The target was the S1 motif domain of polyribonucleotide nucleotidyltransferase from Sulfurovum sp.

Target sequence: GKTYVGKVKKIVDFGIFVEMPDGFDALLHISKVAKERVNNLNERYHEGDDITVVVMEQKGKKVELATP

Starting antibody Fv, with VH and VL each numbered sequentially: VH: EVQLVESGGGLVQPGGSLRLSCAASGFTFSDYYMNWVRQAPGKGLEWVGEILPKKYGGTTHYAESVKGRFTISRDDSKNSLYLQMNSLKTEDTAVYYCARFVRNYSSIKDKSYSKAPWGQGTTVTVSS VL: DIVMTQTPLSLSVTPGQPASISCKSSQSFSPAMAAFLLNWVLQKPGQSPQRLIYELSDRASGVPDRFSGSGSGTDFTLKISRVEAEDVGVYYCMQLATPRTFGQGTKLEIK

Predicted complex (target, then binder):
Amino acid sequence: GKTYVGKVKKIVDFGIFVEMPDGFDALLHISKVAKERVNNLNERYHEGDDITVVVMEQKGKKVELATP
Amino acid sequence: EVQLVESGGGLVQPGGSLRLSCAASGFTFSDYYMNWVRQAPGKGLEWVGEILPKKYGGTTHYAESVKGRFTISRDDSKNSLYLQMNSLKTEDTAVYYCARFVRNYSSIKDKSYSKAPWGQGTTVTVSS
Amino acid sequence: DIVMTQTPLSLSVTPGQPASISCKSSQSFSPAMAAFLLNWVLQKPGQSPQRLIYELSDRASGVPDRFSGSGSGTDFTLKISRVEAEDVGVYYCMQLATPRTFGQGTKLEIK
């Protein structure tokens, strides 16, 4: 899929909610972040950061992302 | 069949310690965020804490009421979750449950989450 | 901490009639956040809790389609289109940010 640049909106322990260019929020689950070991999302990401993502799946309001 | 079985509860004095276990089966335990939840007599549900899968760092988070006194650990080789409770207080008296709350986003084939068992719980009584 | 406030705390319903339980969060959830963070749990009399609704609107296995969940922002609703005797128990909403928190529960009884 196509890549997008979104913004980190909120970080939870299992993932990151990303505001997409079209204004929708989507979940980037920790398992779909690049294969570097990530022990704490808050140490690597901060609200407002730009983040490059691809859409993996969409089911209604549930949009799931991955890093390229 | 998905099962979660808690054990290790009992009567303990204030200031004492107790270790609870949760034996899991019927799903890929190592893929799941695991949680402890408690329910004091006649009260509602209270989240106690969680532990992440080891592949995501195995970090823990706790409710403020137990932080510094309780420690969650897991042994994926035994499909087991543990709660070490230290410096127990009478307000820790409750039935303790283990549970899953976040589905397995890493495996499309894992259908076990939609099945909804909590275990029977294990009772901790902290009393003089 | 995100506080989840349920109303009503107690509900008595004639069988066959609809029921609605409200859960309000102290912080706003976008539609996507609601879709991934909001759960409902049921505890029937004398039993352990069980998953009822996960990811806002998905029913757990064995949960009949008369149960539905919805909401966003600060307002979330569990609806039962036609209450049955087996629906008695305490319903909790729950959110999955850290720390995870439950509402105080809504006891549903048959009148």

All structures and binding changes described here were predicted by computer, not measured in the lab.

## Step 1: VH G57L and VL L96F

The starting design served as the first template. Its VH G57 grazed target V38 and N39, and VL L96 grazed target F14. The paired G57L and L96F change was predicted to be neutral for binding, so the template stayed.

VH L57 settled against target N39, while VL F96 still only brushed target F14. VH R103 lost its salt bridge to target E64, so gains and losses may have cancelled.

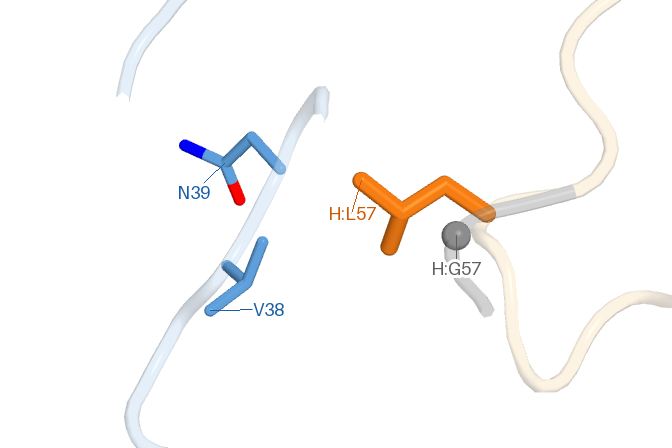
VH G57L beside target V38 and N39, with the old side chain gray, the new one orange and target residues blue. These views use one predicted model apiece and draw its polar contacts as dashes; some don't hold up in repeat predictions, and the text doesn't count them.

## Step 2: VH R103K

This replacement exchanged the arginine paired with target E64 for another positive residue. In the prediction, R103K left the antibody about as potent a binder as the template, and it was not kept.

The lysine found no lasting partner, suggesting that this salt bridge contributed little.

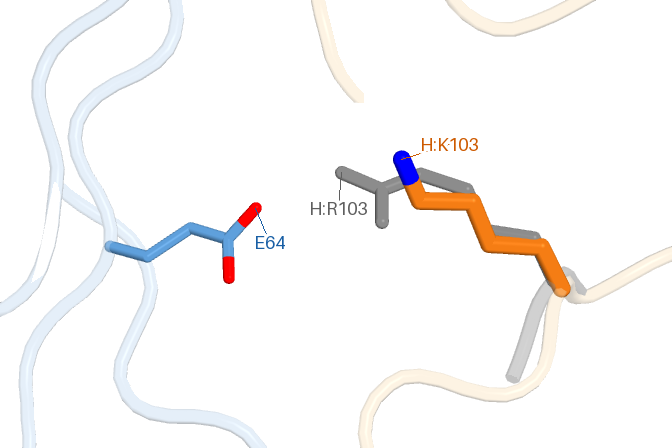
VH R103K with target E64.

## Step 3: VL M33L and A97I

VL M33 rested on target K10 and F17, while VL A97 only just reached target K10 and V12. Placed in the template, M33L and A97I seemed inconsequential for predicted binding and were set aside.

Both new residues reproduced the old contacts. Leucine probably supplied much the same nonpolar surface as methionine.

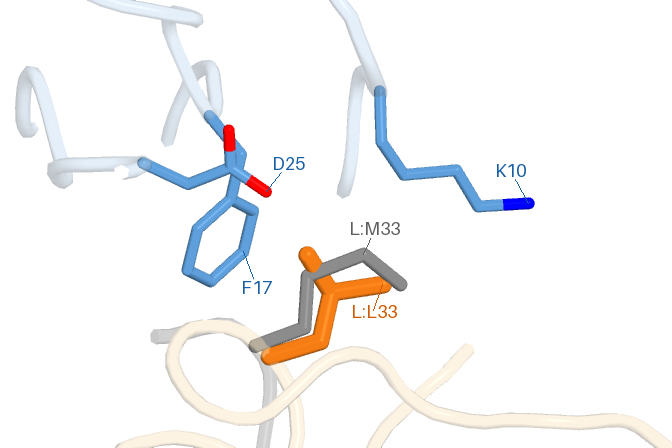
VL M33L with target K10, F17 and D25.

## Step 4: VH Y105I and VL D58E

VH Y105, in CDR-H3, lay against target L27, H29 and E64 and made a backbone hydrogen bond with target K32. VL D58 formed a salt bridge with target K62. The combined Y105I and D58E change helped predicted binding and gave a new template.

VL E58 kept the bridge, whereas VH I105 merely skimmed target H29 and S31. VH R103 and S107 gained backbone hydrogen bonds with target H29 and E64, respectively. Removing the ring may have let the loop settle differently, but neither replacement was tested alone.

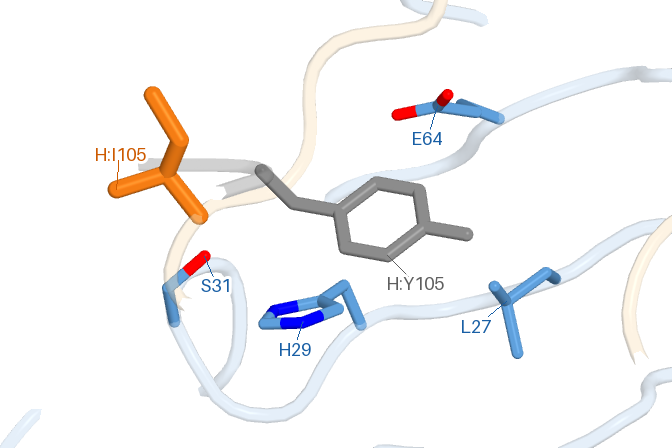
VH Y105I with target L27, H29, S31 and E64.

## Step 5: VL S30N and L96V

VL S30 hydrogen-bonded to target D25, and VL L96 lightly touched target F14. S30N with L96V was predicted to render the antibody far less potent at binding than the template, and both were discarded.

VL N30 kept the hydrogen bond and VL V96 pressed on target F14, so the local contacts did not explain the drop. CDR-H3, however, lost the backbone bonds gained in step 4, perhaps reflecting a wider shift in the fit.

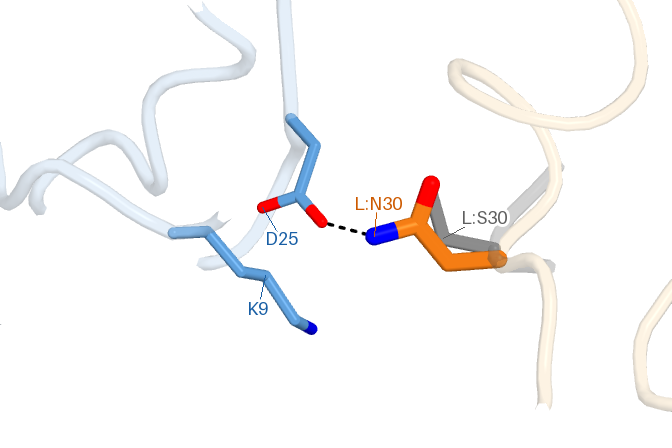
VL S30N with target K9 and D25.

## Step 6: VH I108P and VL F36R

VH I108 nestled among target E57, Q58, K59, K62 and E64, with backbone hydrogen bonds to both glutamates. VL F36 covered target F17, L27, K62 and E64. In the template, I108P and F36R appeared highly unfavorable to predicted binding and were rejected.

The antibody could no longer be placed reliably on the target. Proline lacks a backbone amide hydrogen, and arginine would bring charge to a partly nonpolar patch beside a lysine, so either could have been responsible.

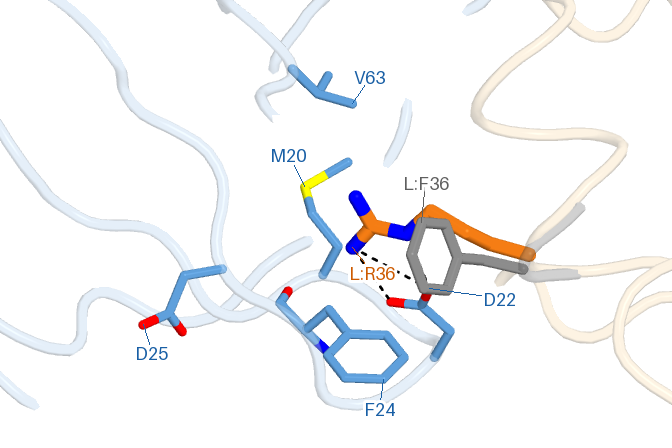
VL F36R with target M20, D22, F24, D25 and V63, the old binder superimposed on the new pose.

## Step 7: VL F36Y

This replacement added a hydroxyl to the CDR-L1 ring lying over target F17, L27, K62 and E64. The F36Y change helped computed binding and entered the template.

The tyrosine stayed against target F17, L27 and K62, reached target F14 and hydrogen-bonded to target E64. It probably suited this mixed surface by preserving aromatic packing while giving the carboxylate a partner.

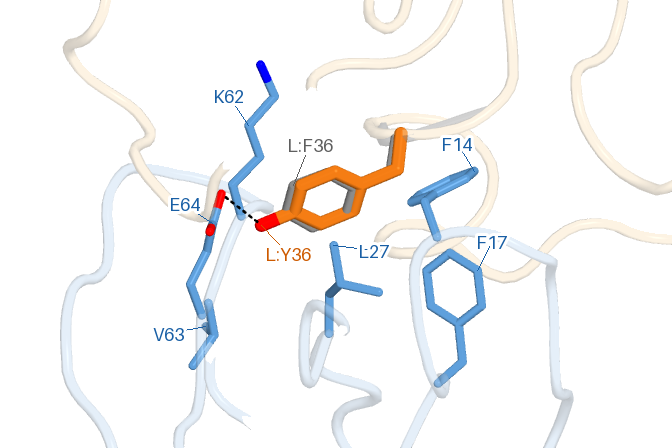
VL F36Y with target F14, F17, L27, K62, V63 and E64.

## Step 8: VH I105G and VL E58D

In the updated template, VH I105 grazed target H29 and VL E58 had no persistent contact. I105G with E58D was expected to render the antibody a less potent binder, so the template was retained.

VH G105 skimmed target H29 and S31, and VL D58 bridged to target K62. Glycine may have made CDR-H3 too flexible, although its effect could not be separated from that of the aspartate.

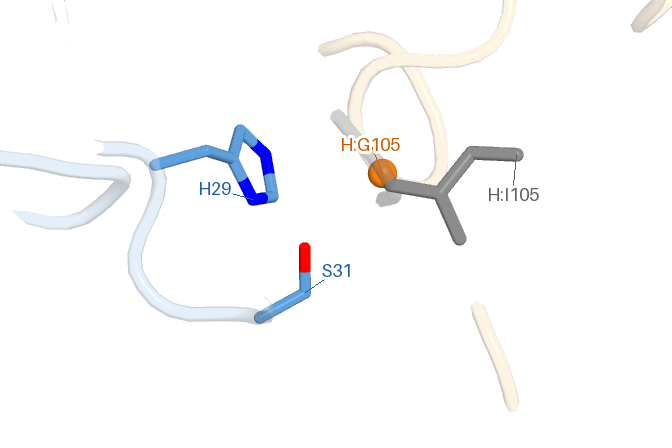
VH I105G with target H29 and S31.

## Step 9: VH I105G and K109F

Glycine again replaced the isoleucine near target H29, this time alongside a replacement of VH K109, which had no stable partner. Together, I105G and K109F seemed unfavorable to modelled binding and were not adopted.

VH G105 made a backbone hydrogen bond with target K32, and VH F109 lay against target E57, Q58 and K59. The shared glycine was the likeliest cause of this setback and the previous one, since a looser loop can cost more than new contacts repay.

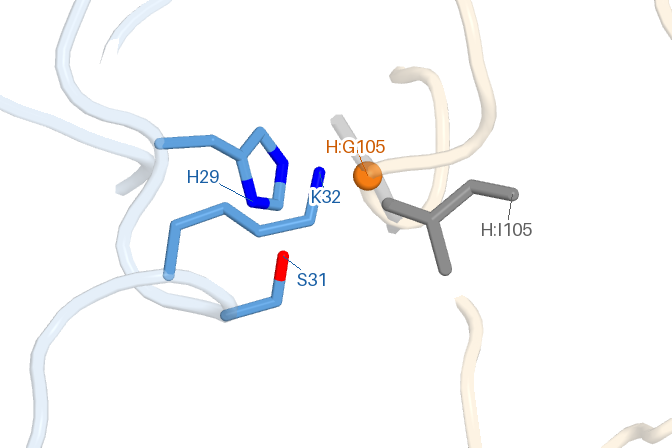
VH I105G with target H29, S31 and K32.

## Step 10: VH Y33F and K109F

VH Y33, in CDR-H1, leaned on target D13 and F14 and hydrogen-bonded to the backbone of that aspartate. VH K109 was still unengaged. The joint Y33F and K109F change helped predicted binding, and both replacements joined the template.

VH F33 lost the hydrogen bond but extended its packing to target I30. VH F109 rested on target E57 and K59, plausibly using their nonpolar stems. Either ring could have supplied the gain, and the result cast further suspicion on the glycine in step 9.

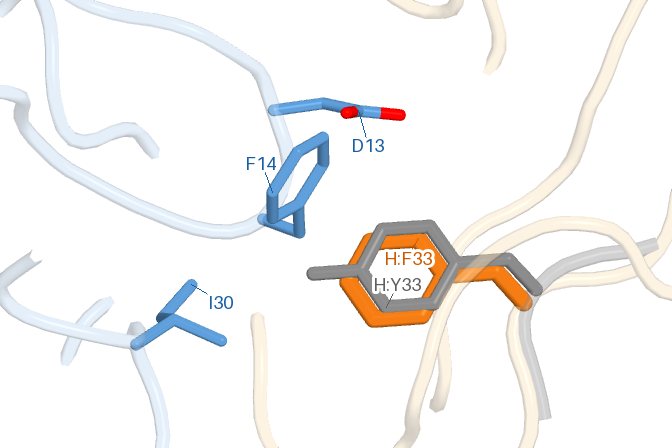
VH Y33F with target D13, F14 and I30.

## Step 11: VH F109R

Arginine replaced the ring resting on target E57 and K59. As modelled, F109R left the antibody about equally potent at binding, so the template kept phenylalanine.

The arginine formed a salt bridge and a backbone hydrogen bond with target E57 but approached the positive target K59. Attraction and repulsion may have balanced to roughly the value of the ring.

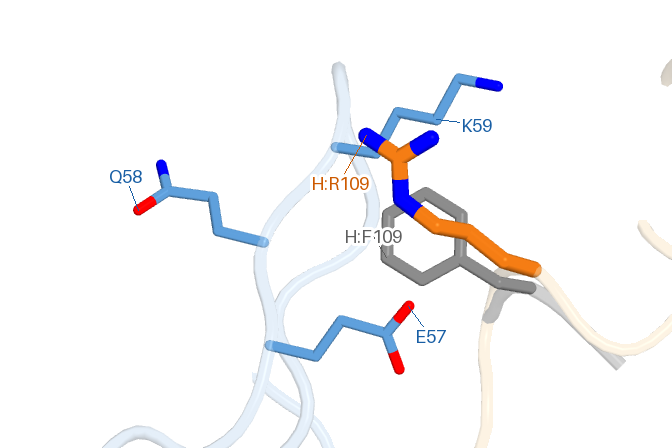
VH F109R with target E57, Q58 and K59.

## Step 12: VH N104L and F109Y

VH N104 brushed target H29 and S31, while VH F109 contacted target E57 and K59. Introduced into the template, N104L and F109Y appeared unfavorable to computed binding and were dropped.

Neither new residue held on to the target, and VH S106 lost its packing against target H29 and K32. Either replacement may have disturbed the shape of CDR-H3.

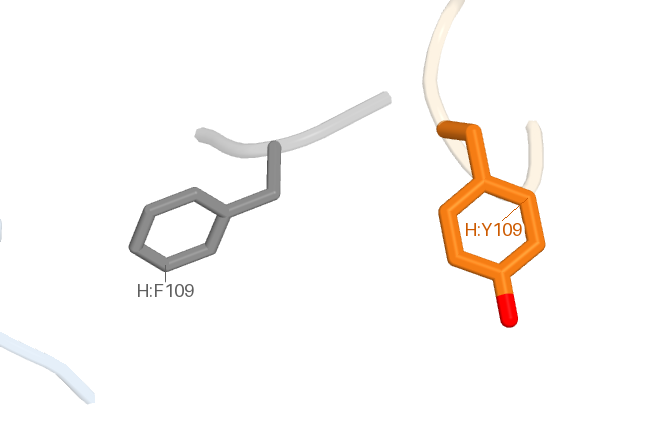
VH F109Y, with the old binder superimposed on the new pose and no target residue near enough to draw.

## Step 13: VL R100T

VL R100, in CDR-L3, formed a salt bridge with target D13. The R100T change hurt predicted binding, and the arginine stayed.

The short, neutral threonine made no lasting contact. VH H61 and VL T98 picked up contacts with target D13 but apparently could not substitute for the charge, perhaps because the negative VH E50 also lay near that aspartate.

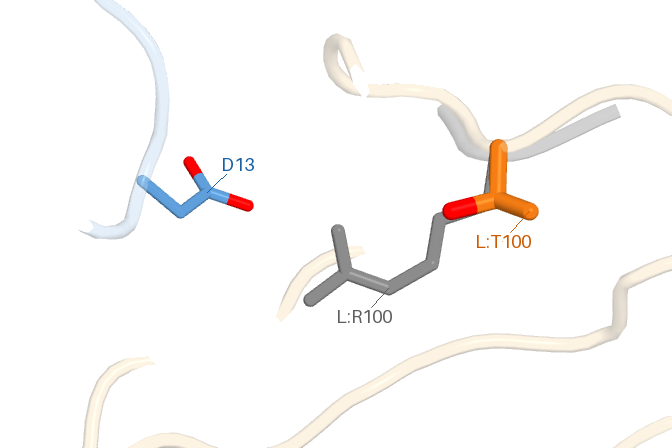
VL R100T with target D13.

## Step 14: VH F33Y and VL R100K

VH F33 sat against target D13, F14 and I30, and VL R100 paired with target D13. F33Y with R100K was predicted to leave binding potency about level with the template, which was kept.

VL K100 preserved the salt bridge, while VH Y33 traded contact with target I30 for its former hydrogen bond. Unless opposing effects cancelled, this suggested that either positive residue served at VL 100, and that the gain in step 10 owed more to VH F109.

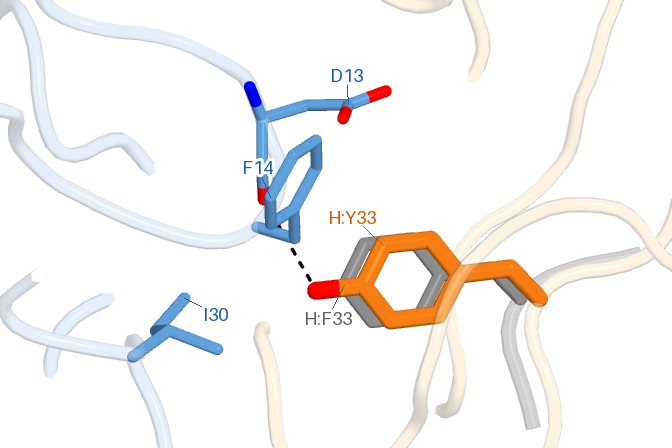
VH F33Y with target D13, F14 and I30.

## The final design and what the predictions favored

The best design was the template from step 10, carrying VH Y33F, Y105I and K109F with VL F36Y and D58E. It was predicted to bind far better than the starting antibody, with a confidently modelled interface.

Final sequence: VH: EVQLVESGGGLVQPGGSLRLSCAASGFTFSDYFMNWVRQAPGKGLEWVGEILPKKYGGTTHYAESVKGRFTISRDDSKNSLYLQMNSLKTEDTAVYYCARFVRNISSIFDKSYSKAPWGQGTTVTVSS VL: DIVMTQTPLSLSVTPGQPASISCKSSQSFSPAMAAYLLNWVLQKPGQSPQRLIYELSERASGVPDRFSGSGSGTDFTLKISRVEAEDVGVYYCMQLATPRTFGQGTKLEIK

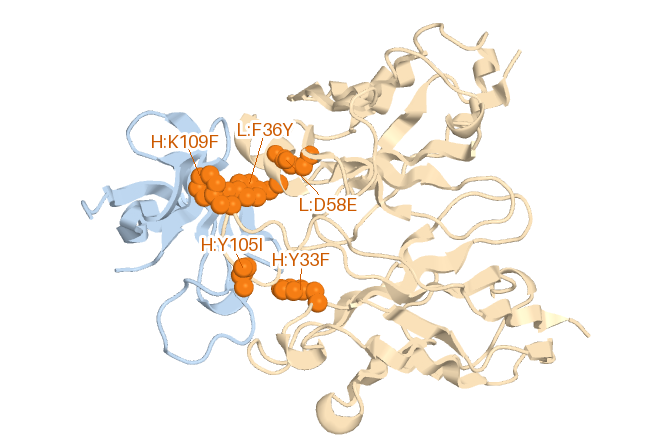
The final complex, with the target pale blue, the binder pale orange and side chains that differ from the start as orange spheres.

The predictions favored an aromatic ring at VL 36 over target F17 and L27, especially tyrosine, which also hydrogen-bonded to target E64. They favored a positive side chain at VL 100 opposite target D13 and accepted phenylalanine or tyrosine at VH 33 against target F14. Acidic residues at VL 55 and 58 met target K62.

In CDR-H3, the favored arrangement had isoleucine at VH 105, another at VH 108 among target E57, K62 and E64, and phenylalanine or arginine at VH 109. Conservative replacements were tolerated at VH 103 and VL 33.

The predictions argued against removing the charge at VL 100 and, less directly, against glycine at VH 105. They also disfavored VH N104L with F109Y and, most strongly, VL S30N with L96V and VH I108P with VL F36R, although the responsible member of each pair remained unresolved.